Mutating a minibinder against a Micromonas histidine-containing phosphotransfer protein

The target was a histidine-containing phosphotransfer protein from Micromonas, possibly one domain of it. Such proteins relay phosphoryl groups in cell signalling. The binder was an 85-residue minibinder. Structures and binding effects alike were computed by a prediction model, so they are reasonable estimates rather than measurements.

Target sequence: MGKTKKTLEELEDERSALEQEAYDEKTKLLNRSQFQELLELQNEEEPEFVAEIVEMYLADAKEMLNELSKLFSEEKVKEAEDGKPNYNTVRAVLHKLKGSSSTFGADGVQQKCEELREHCINEDLDKCRTGEGSLEELQSNVDILSEFLAKYTAKIKEIYELSQEAKADE
Starting binder sequence: SDFFRFFLYYDEDELLELFLANSGDFDFDADEDDLTAAVTAVIRRPFSDLFDFLAARDPRATRRLDRLFSLRARRFVRRYLRELQ

The starting design sat on the target mainly through its first and fifth helices. On helix 1, Phe4 packed on the target's Ile53 and Met56, Arg5 paired with Asp60, and Tyr9 hydrogen-bonded to Asp60. On helix 5, arginines 60, 63, 64, 67, 75 and 78 faced target glutamates, while Leu68 and Leu71 met Phe49 and the Leu38/Leu41 patch. Each mutant below was compared with the parent sequence, meaning the best design so far, and replaced it only if predicted to bind better.

Against the parent sequence, R5Y/E14D was predicted to leave a better binder, and both mutations were kept. Arg5, on helix 1, gave up its salt bridge with the target's Asp60, and Tyr5 found no lasting partner. On helix 2, Asp14 gained a hydrogen bond to the target's His95, which Glu14 had only grazed. That new bond may have helped, though the pair was not separated.

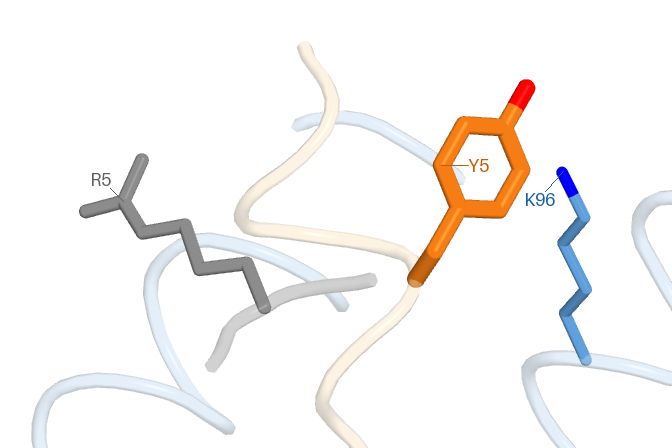
R5Y on the binder, old side chain gray and new one orange, near the target's Lys96 in blue. Dashes in these pictures mark polar contacts in a single prediction; only those that persist from model to model count as bonds in the text.

For the binder in complex with the target, F4Y/Y10D/L68F was predicted to be a strongly affinity-reducing change, so the parent sequence stayed. Phe4 and Leu68 lay near a greasy part of the target, and Tyr10, in a loop, grazed Gly99 and Ser102. The mutant's placement was too uncertain to read. One possible cause is the polar hydroxyl that Tyr4 brought to greasy surroundings.

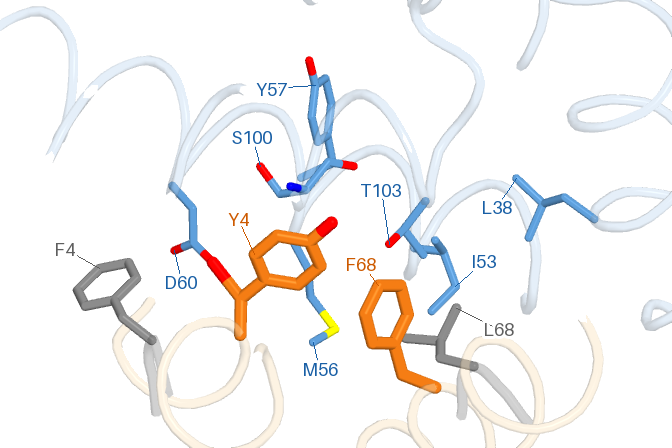
F4Y and L68F beside target residues including Ile53, Met56 and Thr103.

The next variant, Y5R/L8M, was predicted to be neutral for binding and was not adopted. Arg5 regained its salt bridge with the target's Asp60. Met8, on helix 1, reached Ile53 and kept the backbone hydrogen bond with Ser100. Elsewhere, Arg67 lost its hydrogen bond to the backbone of Leu41, and Leu71 lost Leu38. Gains and losses may have cancelled.

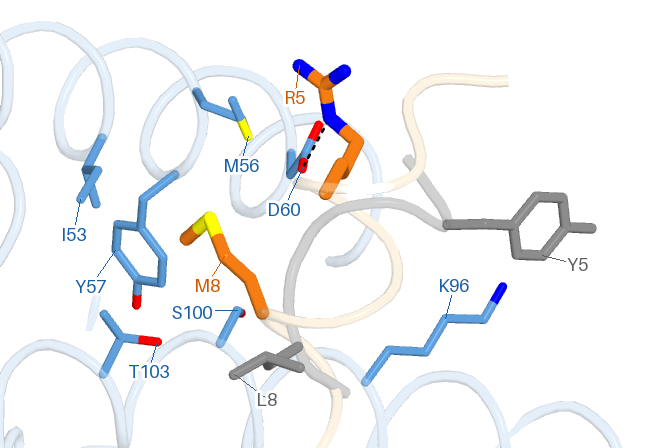
Y5R and L8M near the target's Ile53, Met56, Asp60 and Ser100.

For Y9L/D11E, the predicted status was affinity retained from the parent sequence, which was left unchanged. Tyr9 had hydrogen-bonded to the target's Asp60 and packed on Lys96; Leu9 held neither. In the following loop, Glu11 still packed on His95 but lost Asp11's hydrogen bond to it. The contacts alone do not explain why so little changed.

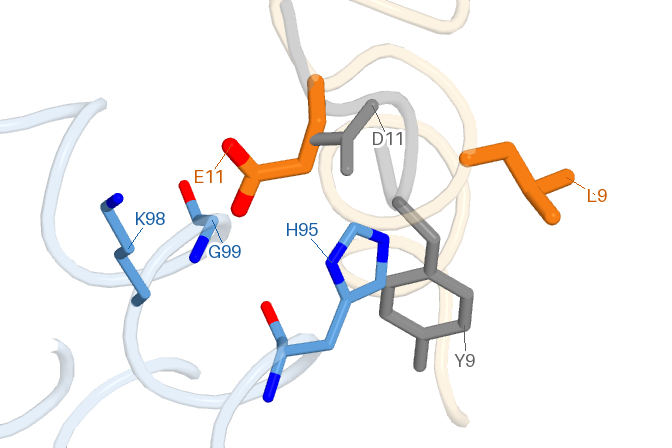
Y9L and D11E near the target's His95, Lys98 and Gly99.

F4L/L8K/R67L/L71I was likely a setback, and a large one by prediction; the parent sequence stood. On helix 5, Arg67 had bridged to the target's Glu46 and Leu71 had packed on Glu37, Leu38 and Leu41. No dependable pose emerged for the mutant. Losing the positive charge opposite Glu46 may have contributed, but four mutations came together.

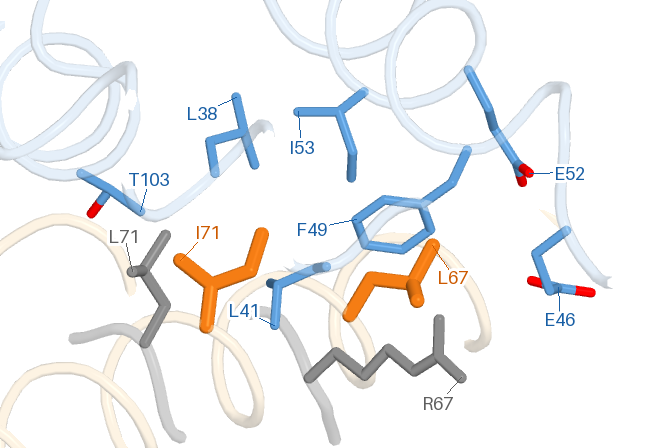
R67L and L71I beside target residues including Leu41, Glu46 and Phe49.

The F7E/R60S/L71I/R75E mutant was predicted to be a far weaker binder than the parent sequence, and was dropped. Arg60 had paired with the target's Glu52. Arg75 had bridged to Glu37 and hydrogen-bonded to the backbone of Gln34, Ser102 and Thr103. Phe7 had no lasting target contact. The mutant's contacts could not be trusted, but a glutamate at 75 would probably be repelled by Glu37.

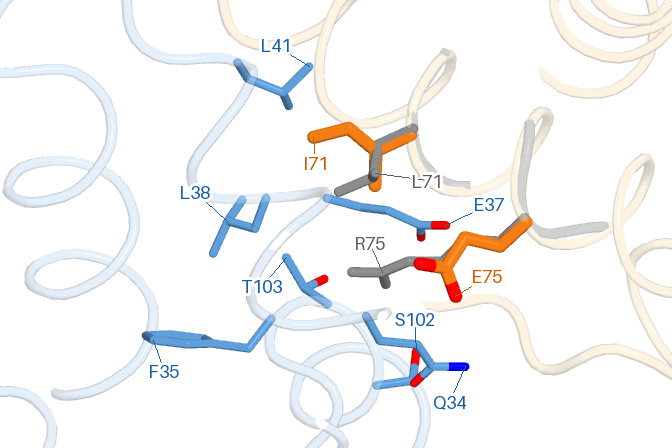
L71I and R75E near the target's Gln34, Glu37, Leu38 and Thr103.

Against the parent sequence, F7H/R60M/R67E/L71Y was predicted to leave a poorer binder, and nothing was carried forward. Two helix 5 arginines that had faced the target's Glu52 and Glu46 were gone, and the model settled on no reliable arrangement. Reversing the charge at 67, opposite Glu46, is a plausible part of the harm.

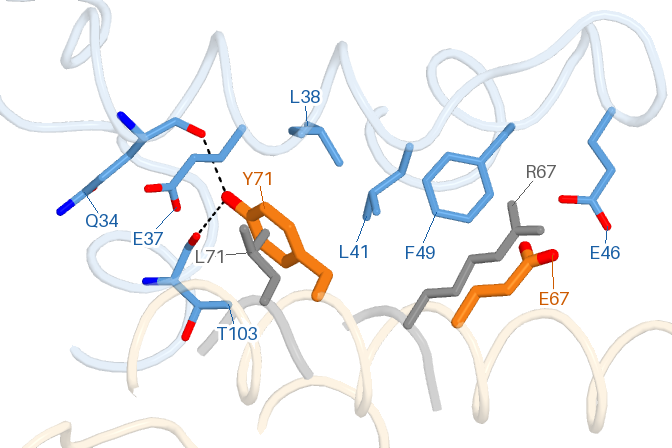
R67E and L71Y near the target's Glu37, Leu41, Glu46 and Phe49.

For the binder in complex with the target, F7M/R60I/R67H/R75Y was predicted to be an affinity-reducing change, and the parent sequence held. Again Arg60, Arg67 and Arg75 were replaced, this time by isoleucine, histidine and tyrosine. The mutant's pose was unclear. The likeliest reason is lost positive charge against the target's acidic side chains.

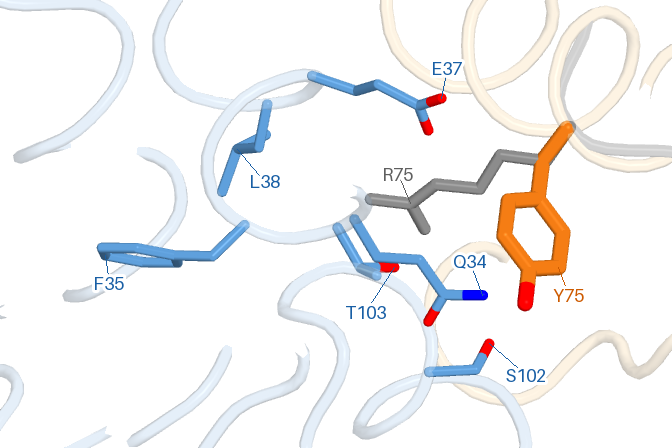
R75Y near the target's Gln34, Glu37, Ser102 and Thr103.

The variant R64F/R78D was predicted to be neutral for binding, so neither mutation was kept. On helix 5, Phe64 exchanged Arg64's salt bridge with the target's Glu52 for packing on Leu38, Leu41, Ile53 and Thr103. Asp78 lost the pairing with Glu37. The binder shifted, and Arg63 and Arg72 formed new salt bridges with Glu52 and Glu37, which may have compensated.

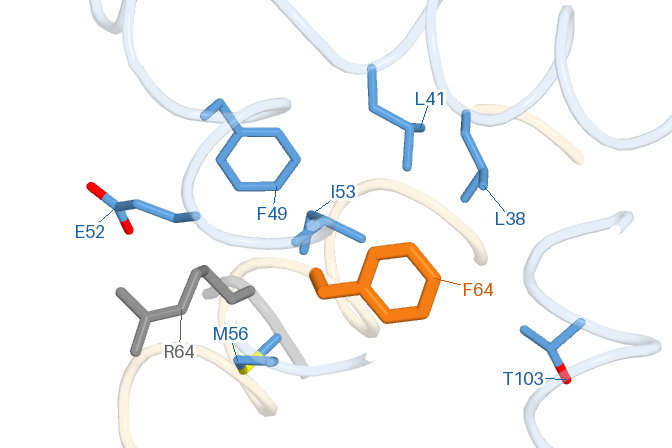
R64F near the target's Leu38, Leu41, Glu52 and Ile53.

For Y5R/L8M/R64K/R72K, the predicted status was affinity improved over the parent sequence, and all four mutations were carried forward. Arg5 again paired with the target's Asp60, and Met8 packed on Ile53 and Thr103. Lys64 kept the salt bridge with Glu52 and packed on Glu46 and Phe49, while Lys72 hydrogen-bonded to Thr103. Since Y5R/L8M had been neutral without them, the lysines, or their combination with it, probably mattered.

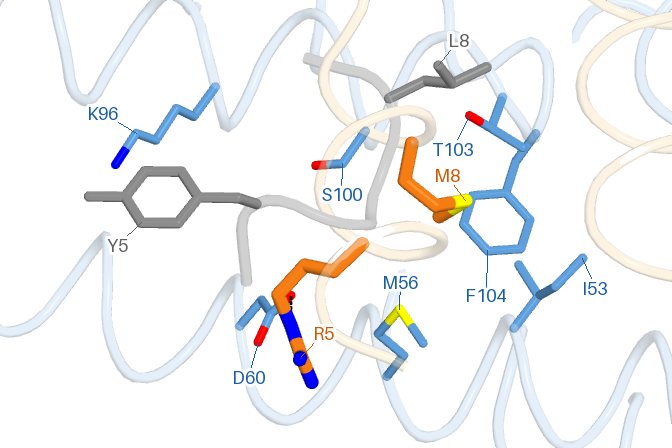
Y5R and L8M near the target's Ile53, Met56, Asp60 and Thr103.

K64E/R75H was likely a setback, by prediction, and was not kept. Glu64 now sat near the target's Glu46 and Glu52, and like charges repel. His75 still packed on Gln34 and hydrogen-bonded to Glu37, but the hydrogen bonds to the target's backbone were gone. Either mutation could have done the damage.

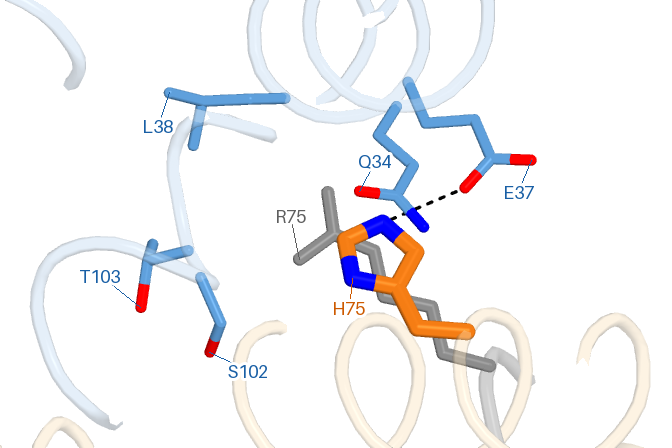
R75H near the target's Gln34, Glu37, Ser102 and Thr103.

The F4W/Y9D/R60K/K64V mutant was predicted to be a weaker binder than the parent sequence, which remained in place. Trp4 touched more of the target than Phe4 had, including Tyr57 and Phe104, yet the binder shifted and Asp14 lost its hydrogen bond to His95. Val64 packed on Met56 but could not replace Lys64's salt bridge with Glu52, one plausible cost.

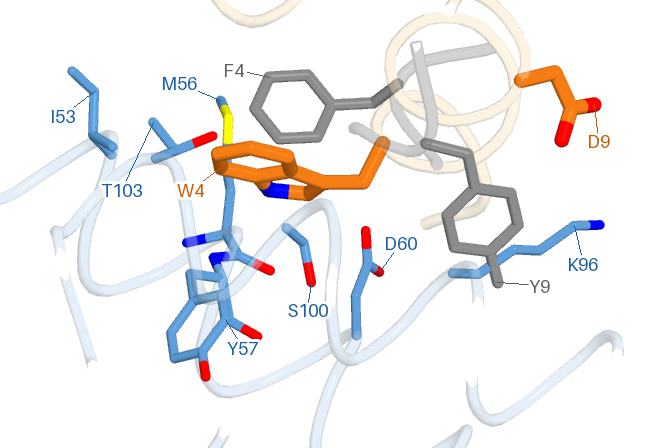
F4W and Y9D near the target's Met56, Tyr57, Asp60 and Lys96.

Against the parent sequence, D14Y/R67H/R75K/R78N was predicted to leave a much poorer binder, and it was discarded. Asp14 had hydrogen-bonded to the target's His95, Arg67 had bridged to Glu46, and Arg75 and Arg78 to Glu37. The mutant gave no pose firm enough to interpret. Weaker charge pairing along helix 5 may be to blame, but the mutations were not separated.

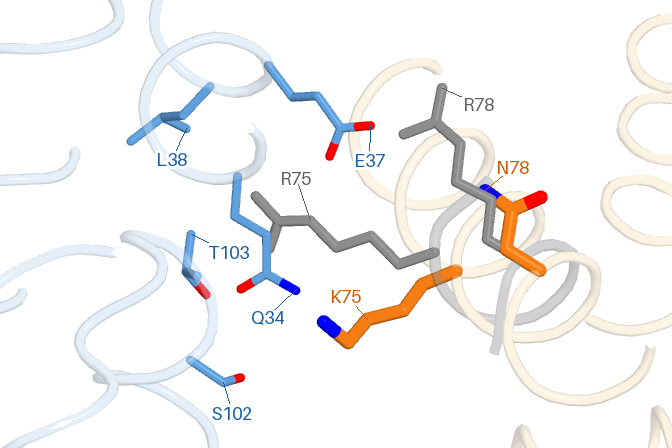
R75K and R78N near the target's Gln34, Glu37, Ser102 and Thr103.

For the binder in complex with the target, S1G/F4L/D14Y/K64R was predicted to be an affinity-reducing change, so the parent sequence stayed. Leu4 kept Met56 but lost the target's Phe49 and Ile53, and Tyr14 lost the hydrogen bond to His95. Arg64 actually added a salt bridge with Glu46. Ser1, in a loop, had barely met Met56. Less greasy contact at position 4 may have been part of the cost.

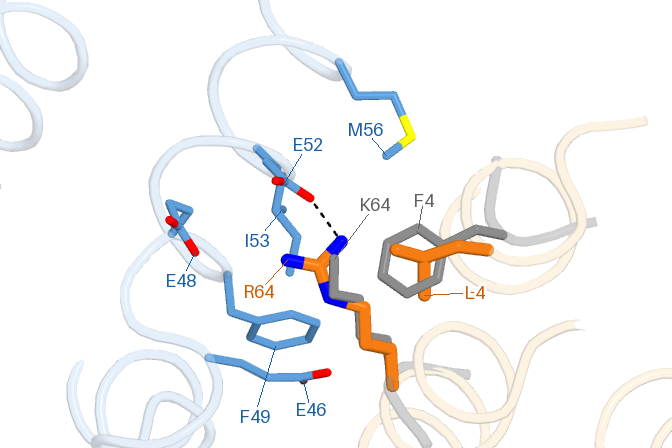
F4L and K64R near the target's Glu46, Phe49, Glu52 and Met56.

The variant Y9T/R44E/L50E was predicted to be neutral for binding, and the parent sequence was unchanged. Thr9 kept packing on the target's Lys96 but lost Tyr9's hydrogen bond to Asp60 and its contacts with Met64 and Ser100. Positions 44 and 50, on helices 3 and 4, had no lasting target contact before or after. Tyrosine's extra reach was apparently dispensable here.

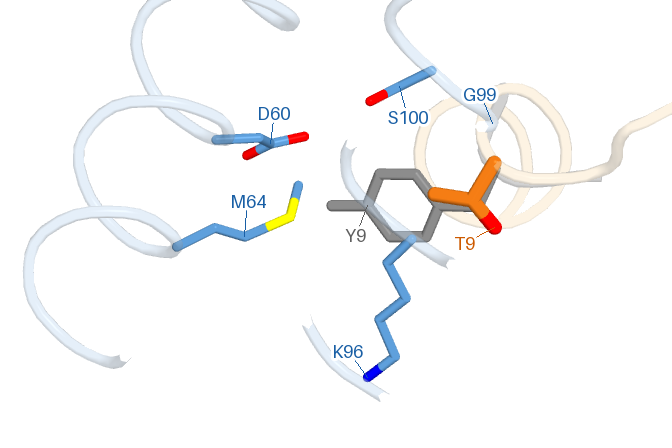
Y9T near the target's Asp60, Met64, Lys96 and Ser100.

For Y9T/D11G/E83L, the predicted status was affinity greatly improved over the parent sequence, and all three mutations were adopted. Thr9 again kept only Lys96. Gly11, in the loop, grazed the target's Gly99, whereas Asp11 had also brushed His95. Position 83, on helix 5, touched nothing on the target. Asp14 now packed on His95, but the contacts do not account for so large a gain.

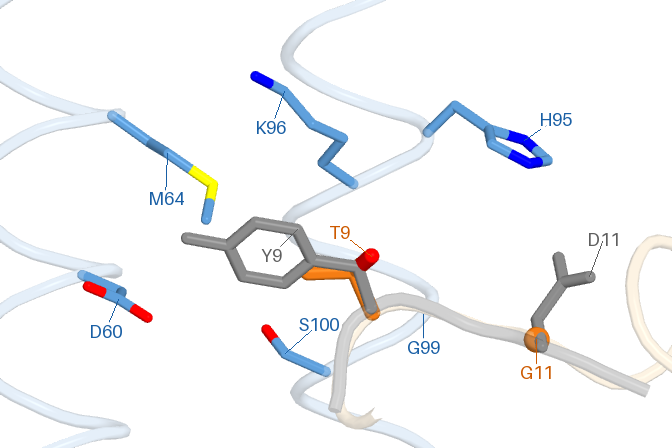
Y9T and D11G near the target's Asp60, His95, Lys96 and Gly99.

F4L/K64R/L68M/K72R was likely a setback, a large one by prediction, and the parent sequence held. Leu4 kept only Met56 of Phe4's three target partners. Arg64 bridged to both Glu46 and Glu52, and Met68 packed on Phe49, but Arg72 lost Lys72's hydrogen bond to Thr103. Asp14 also lost His95. Leucine's smaller, non-aromatic side chain may have weakened the greasy contact.

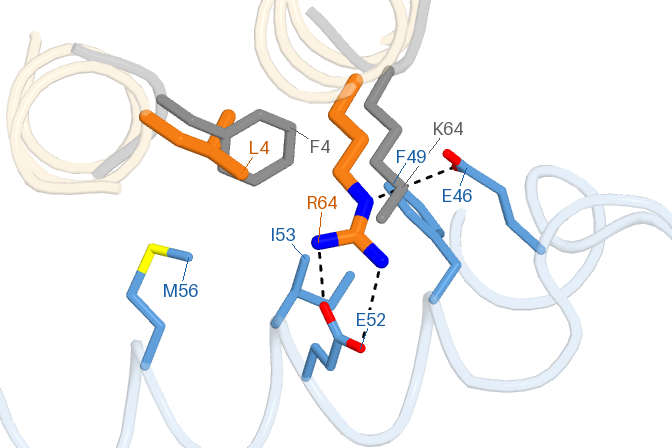
F4L and K64R near the target's Glu46, Phe49, Glu52 and Met56.

The L20A/D34P/A61N mutant was predicted to be a far weaker binder than the parent sequence, and was rejected. These positions, on helices 2, 3 and 5, had no lasting target contact before or after. Proline fits poorly inside a helix, so the harm may have come through the binder's own fold. Phe4 lost Phe49, and Asp14 no longer packed on His95.

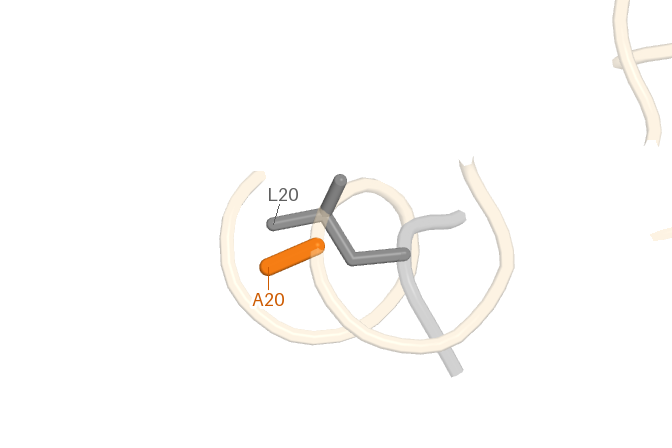
L20A on the binder, with no target residue close enough to be drawn.

The overall best was therefore the Y9T/D11G/E83L mutant. Relative to the starting design it carried L8M, Y9T, D11G, E14D, R64K, R72K and E83L, with Arg5 restored, and it was predicted to bind far better.

Final binder sequence: SDFFRFFMTYGEDDLLELFLANSGDFDFDADEDDLTAAVTAVIRRPFSDLFDFLAARDPRATRKLDRLFSLKARRFVRRYLRLLQ

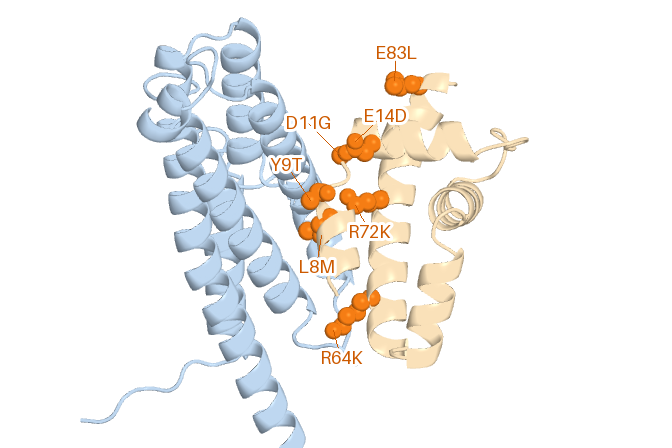
The whole final complex, target pale blue and binder pale orange, with side chains that differ from the start as orange spheres.

Taken together, the predictions favor a binder that sets positive charge against this target's acidic helices. On helix 5, arginine at 67 and 75 met Glu46 and Glu37 and hydrogen-bonded to the target's backbone; every mutant that replaced either one was predicted to be worse, though always alongside other changes. Lysine at 64 suited Glu52 and Phe49. Glutamate and valine there fell in losing combinations, as did a return to arginine, while phenylalanine had been neutral in an earlier parent. Arg78 seems less critical, since losing it was tolerated once.

The greasy patch of Phe49, Ile53 and Met56 favors phenylalanine at position 4; tyrosine, leucine and tryptophan all appeared in losing mutants. Leu71, against Leu41, is best left alone on the same cautious evidence. At position 14, a short acidic side chain suits His95, and tyrosine is best avoided. Position 8 accepts methionine, position 9 accepts threonine, and Arg5 is useful but was not always needed. Finally, residues far from the target still deserve care: proline within a helix is a risk, and E83L came with a large predicted gain that its contacts cannot explain.